Redesigning a minibinder against human Mucin-6

The target, from human Mucin-6 (MUC6): GHCSLEGGSFVTTFDARPYRFHGTCTYILLQSPQLPEDGALMAVYDKSGVSHSETSLVAVVYLSRQDKIVISQDEVVTNNGEAKWLPYKTRNITVFRQTSTHLQMATSFGLELVVQLRPIFQAYVTVGPQFRGQTRGLCGNFNGDTTDDFTTSMGIAEGTASLFVDSWRAGNCPAALERETDPCS

The starting binder, 85 residues long: SMKRIRVYIEVEGDPEKIEEAALKIEEIAKELGVEVFVWVREEDGKTVVVIVVEGDEEKVKEFVERVREILKELGAKVEVEEEEL

Here is the predicted structure of the unmutated complex.
Amino acid sequence: GHCSLEGGSFVTTFDARPYRFHGTCTYILLQSPQLPEDGALMAVYDKSGVSHSETSLVAVVYLSRQDKIVISQDEVVTNNGEAKWLPYKTRNITVFRQTSTHLQMATSFGLELVVQLRPIFQAYVTVGPQFRGQTRGLCGNFNGDTTDDFTTSMGIAEGTASLFVDSWRAGNCPAALERETDPCS
Amino acid sequence: SMKRIRVYIEVEGDPEKIEEAALKIEEIAKELGVEVFVWVREEDGKTVVVIVVEGDEEKVKEFVERVREILKELGAKVEVEEEEL
Repeated sequence: GHCSLEGGSFVTTFDARPYRFHGTCTYILLQSPQLPEDGALMAVYDKSGVSHSETSLVAVVYLSRQDKIVISQDEVVTNNGEAKWLPYKTRNITVFRQTSTHLQMATSFGLELVVQLRPIFQAYVTVGPQFRGQTRGLCGNFNGDTTDDFTTSMGIAEGTASLFVDSWRAGNCPAALERETDPCS
Repeated sequence: SMKRIRVYIEVEGDPEKIEEAALKIEEIAKELGVEVFVWVREEDGKTVVVIVVEGDEEKVKEFVERVREILKELGAKVEVEEEEL
């Protein structure tokens, strides 16, 4: 399964459903019982200065009981707040430079993350077949049916991307009033 | 001095009261200057809210204490787990 986070806050789910949203929070991108240590992959969005987009991806976070790996727009990789030289290895995770413009996080549990650093910060999530039907978050549920990919954190299938995306906010949000008064977000 | 704690909350009850509690918890995080990540999952037919809080040890402990008080009013079952960093 493939999920992509591309410029202007465009997302394509594991079931190939495209959508766009405008937000400045940290969102749950992928959760699954297949991720060890209660792991979650998250995406951080912030305001951008580009003509078409109010927000863009600025970091990807993998959070588990043992690790908080952050790959950020400034090309810095940290674990638990400490900057790491690449290649960086834990028991189950290796982060390395794939090319001059791309980083890769490979795992032993079927999750692969490729981050394009330049010219635009973008991310590509790949999961193995063991994840089929067992994912939650902005990348959808990976069940082969696009009609329920907008399933909220409370299990409700929504018809709009905005309600779906809002339900997956995990933190670091501006005040809800500030977001409502900004016409571009 | 930096600490990370996970709080697991089994929730049974009125969704409106749960949302009100979530708003209070978010305000406490801002007041104390701690970073929080919150998500929901289902376990055995029950809704479980997971809160991961990170920050200064003293502020994180205060956050957890205040959250426990809010959840006591809801009758929620609360489990706290400290993470090794």

The binder's four-stranded sheet covers a hydrophobic patch formed by target Ile28, Met42 and Leu63, bordered by the charged Asp38, Arg65 and Lys68. Binder strand 2 also pairs with the backbone of target Ala170. All structures and outcomes here are computed predictions, untested by experiment. Each step alters the parent, the best binder so far.

Step 1 makes Trp39Phe/Val50Thr/Val52Leu, and the prediction is that binding is essentially unchanged. On strand 2, the smaller ring at 39 keeps target Ile28 and Leu63 and trades Gln31 for Met42. On strand 3, Leu52 meets target Leu63 as valine did, and Thr50 makes no lasting contact. The binder shifts, and the parent stays.

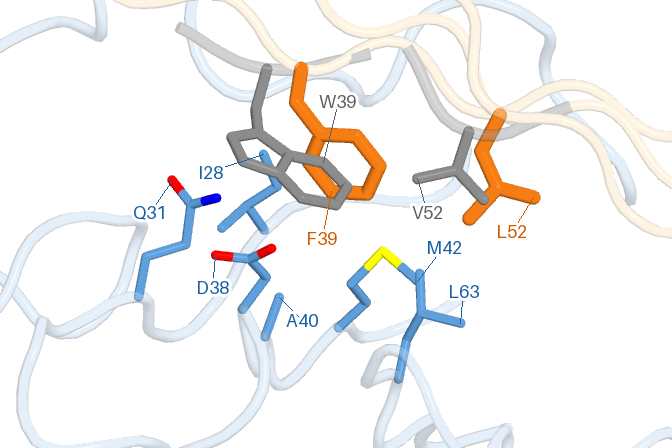
Trp39Phe/Val52Leu near target Ile28, Met42 and Leu63, with old side chains gray, new ones orange and target residues blue. Each close-up shows one of several predicted models, with close polar atoms joined by dashes; a bond that most other predictions lack is treated as absent in the text.

In step 2, the Val36Ile/Trp39Phe/Val52Leu variant is predicted to bind less tightly than the parent. Ile36, like valine, only grazes the target loop around Gly171, while Phe39 loses target Gln31. Binder Arg6 also loses its salt bridge to target Asp38, but it did so in step 1, so the contacts give no clear explanation.

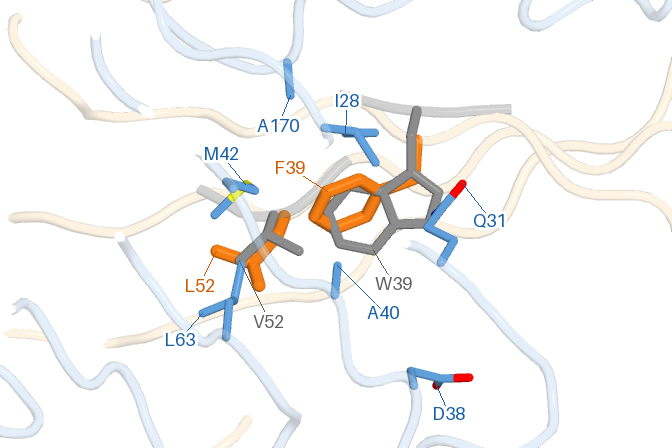
Trp39Phe/Val52Leu near target Ile28, Gln31 and Leu63.

Step 3 makes Glu35Asn/Glu54Gln/Glu83Gln, and the modelled grip is far looser. Three acids on the sheet become neutral amides. Positions 35 and 54 give up their salt bridges to target Lys68 and meet target Glu178 as the binder shifts, while Gln83 remains against target Arg65. Lost charge pairing is a likely cause.

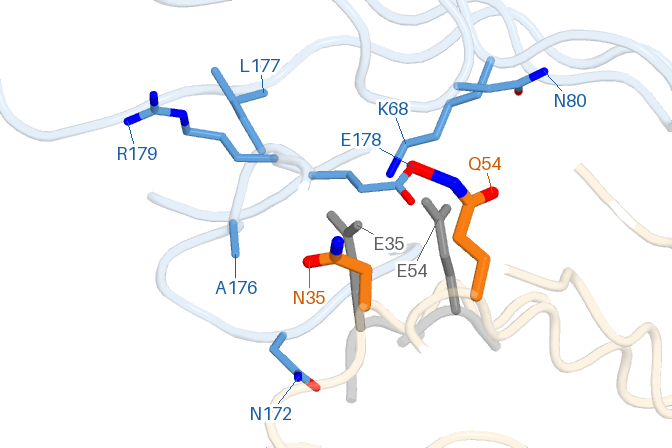
Glu35Asn/Glu54Gln with target Lys68, Asn172 and Glu178.

Step 4 tests Trp39Phe/Val52Tyr, and the computed effect is detrimental. Phe39 touches more of the patch. Where Val52 met only target Leu63, tyrosine also presses on Ser64 and Arg65 and hydrogen-bonds to target backbone. Binder Arg6 loses its bond to target Ser64, so the new contacts may come at the expense of existing ones.

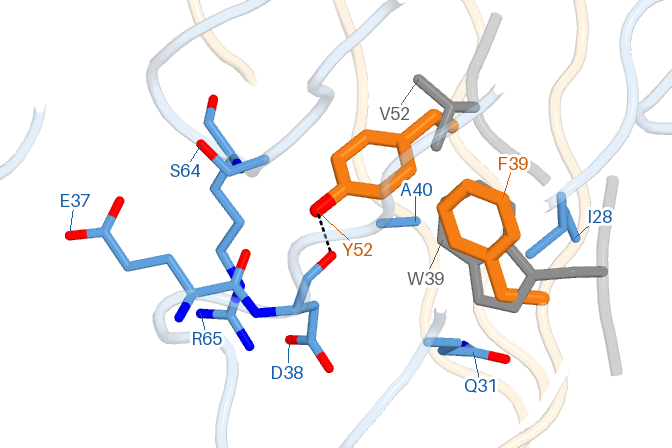
Trp39Phe/Val52Tyr with target Ile28, Asp38, Ser64 and Arg65.

With Phe37Leu/Trp39Phe/Val52Leu in step 5, the modelled complex strengthens. On strand 2, Leu37 keeps target Thr26 and Met42 but leaves Leu63 and Lys68 for Ala170. Phe39 exchanges target Gln31 for Met42 and Ala170, and Leu52 loses steady contact. The smaller pair at 37 and 39 may let the sheet settle differently on the patch. This variant becomes the parent.

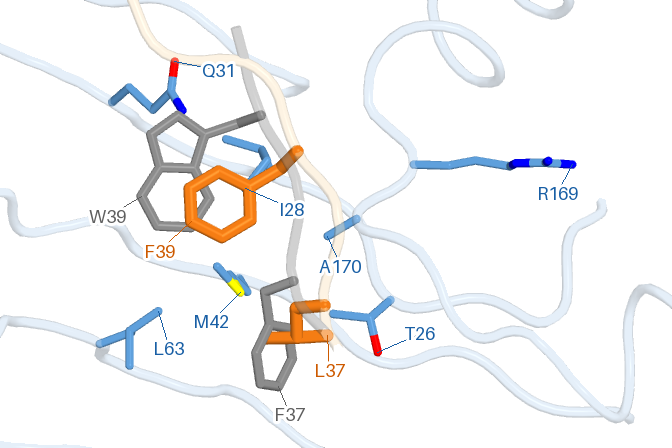
Phe37Leu/Trp39Phe with target Ile28, Met42, Leu63 and Ala170.

Step 6, Leu37Phe/Glu54Tyr, is expected to weaken binding. Phe37 trades target Ala170 for Lys68. Tyr54 lies against target Leu63 and Lys68 but cannot replace the glutamate's salt bridge. As in step 3, this suggests that the lysine is best met by an acid.

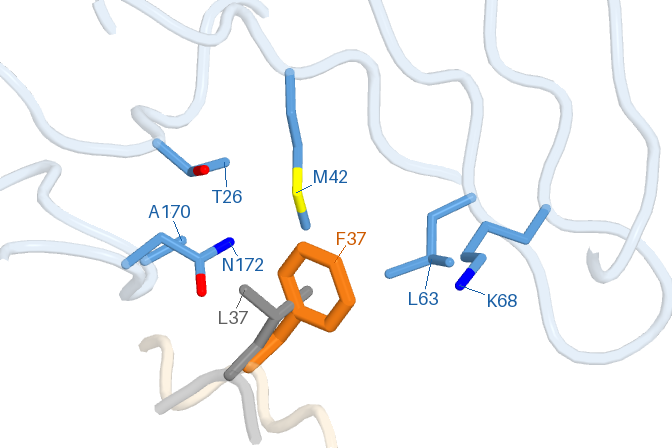
Leu37Phe with target Thr26, Met42 and Lys68.

Step 7 makes Leu37Phe/Leu52Phe, and the prediction is much weaker binding. Phe37 regains target Leu63 and Lys68, while Phe52 reaches target Leu63, Ser64 and Arg65, where leucine had no steady partner. Binder Val38 loses a backbone hydrogen bond to target Gly171. The added bulk may disturb the seating of the sheet.

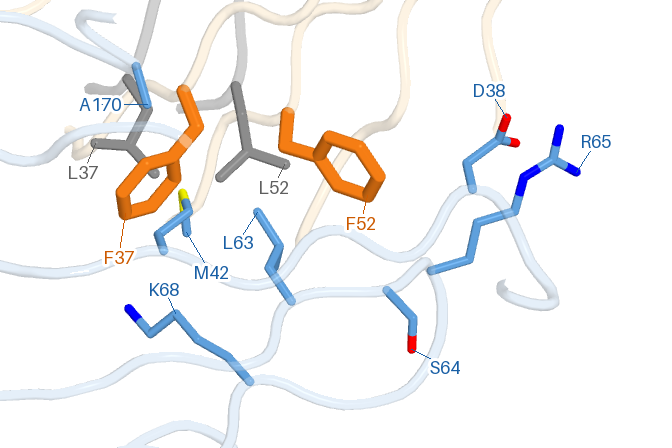
Leu37Phe/Leu52Phe with target Met42, Leu63, Ser64 and Arg65.

In step 8, the Leu37Ile/Leu52Phe variant is predicted to bind far less tightly than the parent. Ile37 retains target Met42 and Ala170, and Phe52 again lies against target Leu63, Ser64 and Arg65. With steps 4 and 7, this suggests that a ring directed at Ser64 and Arg65 is costly, although none was tested alone.

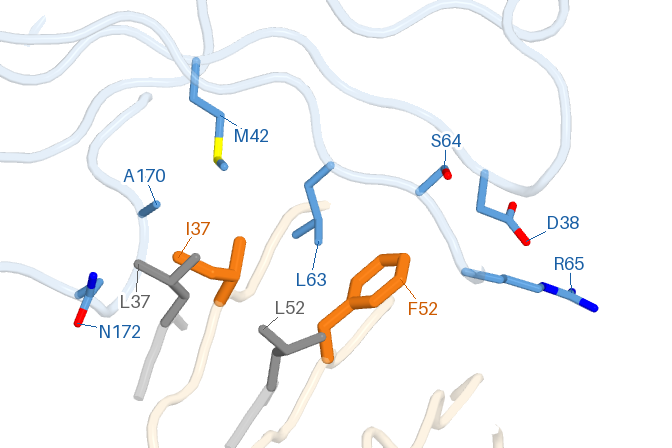
Leu37Ile/Leu52Phe with target Leu63, Ser64, Arg65 and Ala170.

Step 9 makes Glu10Ile/Glu26Tyr/Val40Ile, and the modelled grip is tighter. On strand 1, Ile10 removes a negative charge near target Asp38, sacrificing a salt bridge to Arg65. On helix 1, Glu26 merely touched target Gly171, whereas tyrosine hydrogen-bonds to its backbone and also covers Asn172. Ile40 keeps valine's contacts with target Gln31 and Ser153. Less repulsion and better loop coverage may both help. All three replacements are carried forward.

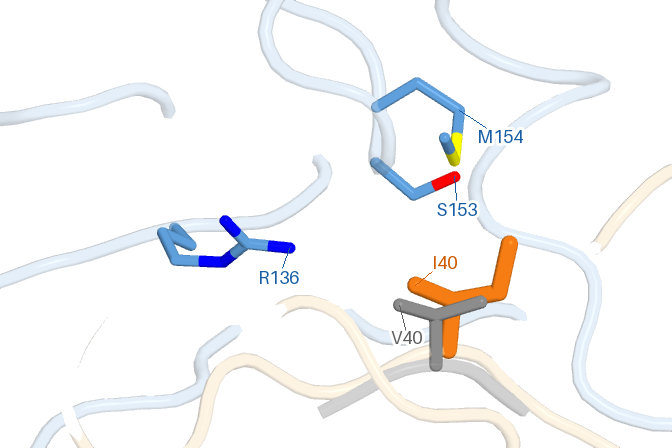
Val40Ile with target Arg136, Ser153 and Met154.

Step 10 tests Leu37Phe alone, and the computed effect is inconsequential. The ring keeps target Met42 and loses Ala170. In this background either hydrophobic side chain serves, which cautions against crediting step 5 to leucine alone. The parent keeps Leu37.

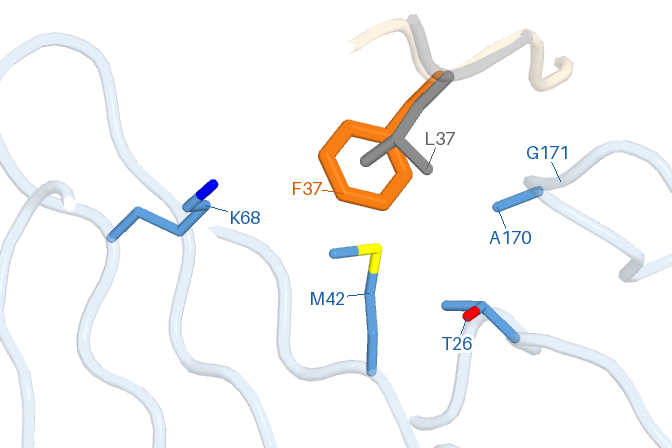
Leu37Phe with target Met42 and Ala170.

With Ile10Glu/Tyr26Glu/Leu37Phe in step 11, the modelled complex weakens. Glu10 again pairs with target Arg65 but sits near Asp38, Glu26 lacks the bond to target Gly171, and Phe37 touches target Thr26 and Met42. Since Leu37Phe alone was neutral, the loss probably comes from position 10, position 26 or both.

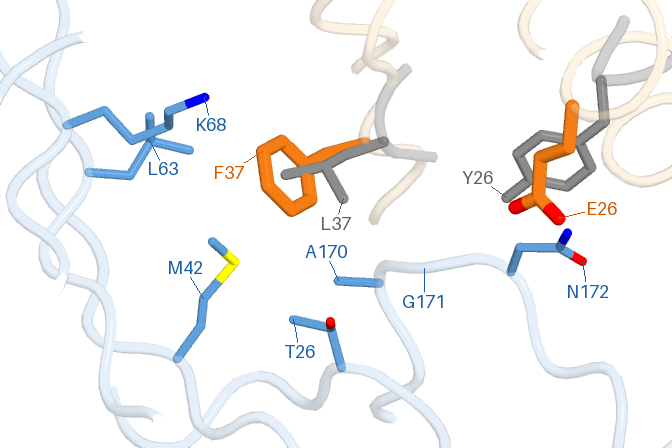
Tyr26Glu/Leu37Phe with target Met42, Gly171 and Asn172.

Step 12, Thr47Leu, is expected to leave binding about as it is. Both side chains reach from strand 3 to target Met154, which binder Ile40 now touches too. Binder Glu42 loses its salt bridge to target Arg136, perhaps offsetting the added hydrophobic contact. The parent stays.

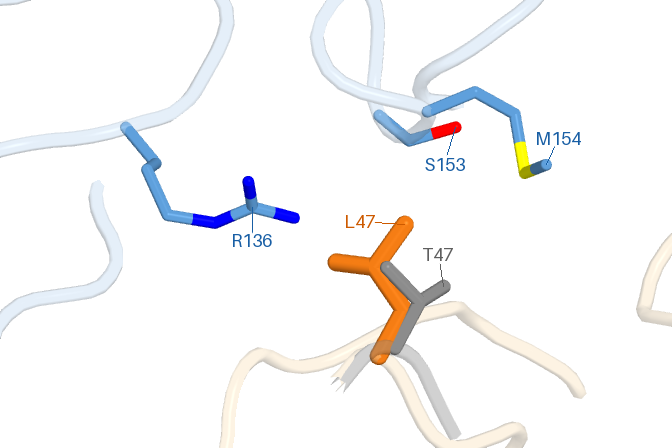
Thr47Leu with target Arg136, Ser153 and Met154.

Step 13 makes Arg41Thr, and the prediction is weaker binding. The strand 2 arginine formed a salt bridge with target Asp38, whereas the short, neutral threonine hydrogen-bonds to target Gln31. Binder Arg6 also loses its bonds to the backbone of target Ser64 and Arg65. Arg41 appears worth keeping despite its nearness to the like-charged target Arg65.

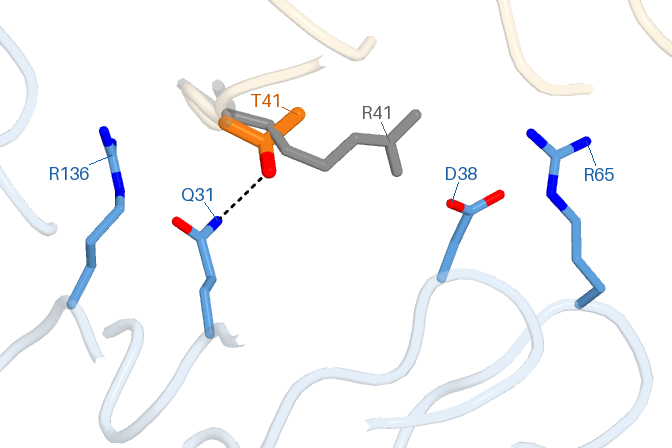
Arg41Thr with target Gln31, Asp38 and Arg65.

In step 14, the Phe39Tyr/Thr47Leu/Leu52Trp variant is predicted to bind more tightly than the parent. Tyr39 preserves contact with target Ile28, Met42 and Ala170, and Leu47 stays on target Met154. Trp52 extends from target Leu63 to Lys68, whose long side chain suits an aromatic face, without pressing on Ser64 or Arg65. Thr47Leu alone was neutral, so the gain probably involves position 39, position 52 or both. All three are kept.

This last variant is the best overall, with far better predicted binding than the start: SMKRIRVYIIVEGDPEKIEEAALKIYEIAKELGVEVLVYIREEDGKLVVVIWVEGDEEKVKEFVERVREILKELGAKVEVEEEEL

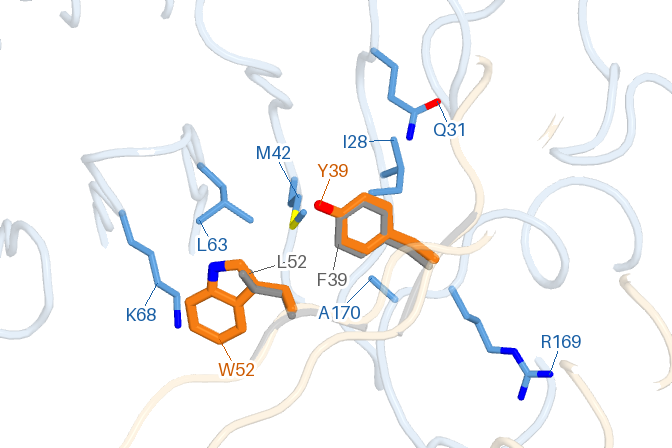
Phe39Tyr/Leu52Trp with target Ile28, Met42, Leu63 and Lys68.



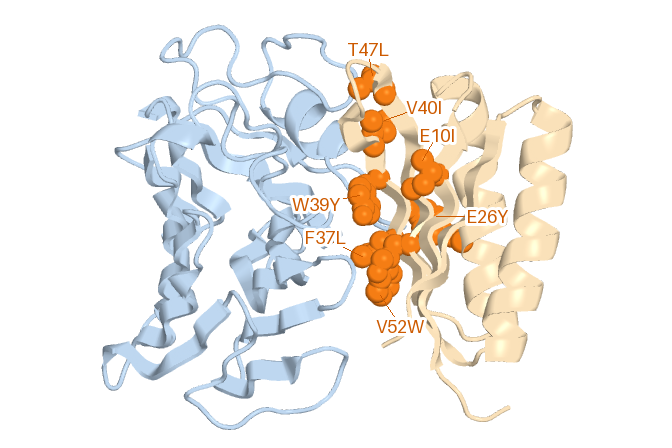
The final complex, with the target pale blue, the binder pale orange and side chains that differ from the start as orange spheres.

The predictions favor a binder that covers target Ile28, Met42 and Ala170 with a hydrophobic residue at 37 and an aromatic one at 39, while Val38 and Ile40 supply backbone hydrogen bonds. As parts of combined replacements, they favor tryptophan at 52 against target Leu63 and Lys68, tyrosine at 26 beside target Gly171, and an uncharged residue at 10.

Around this core they favor complementary charges: arginine at 41 for target Asp38, acids at 35 and 54 near target Lys68, and an acid at 83 for target Arg65. They argue against neutralizing these charges, and against a ring at 52 that presses on target Ser64 and Arg65.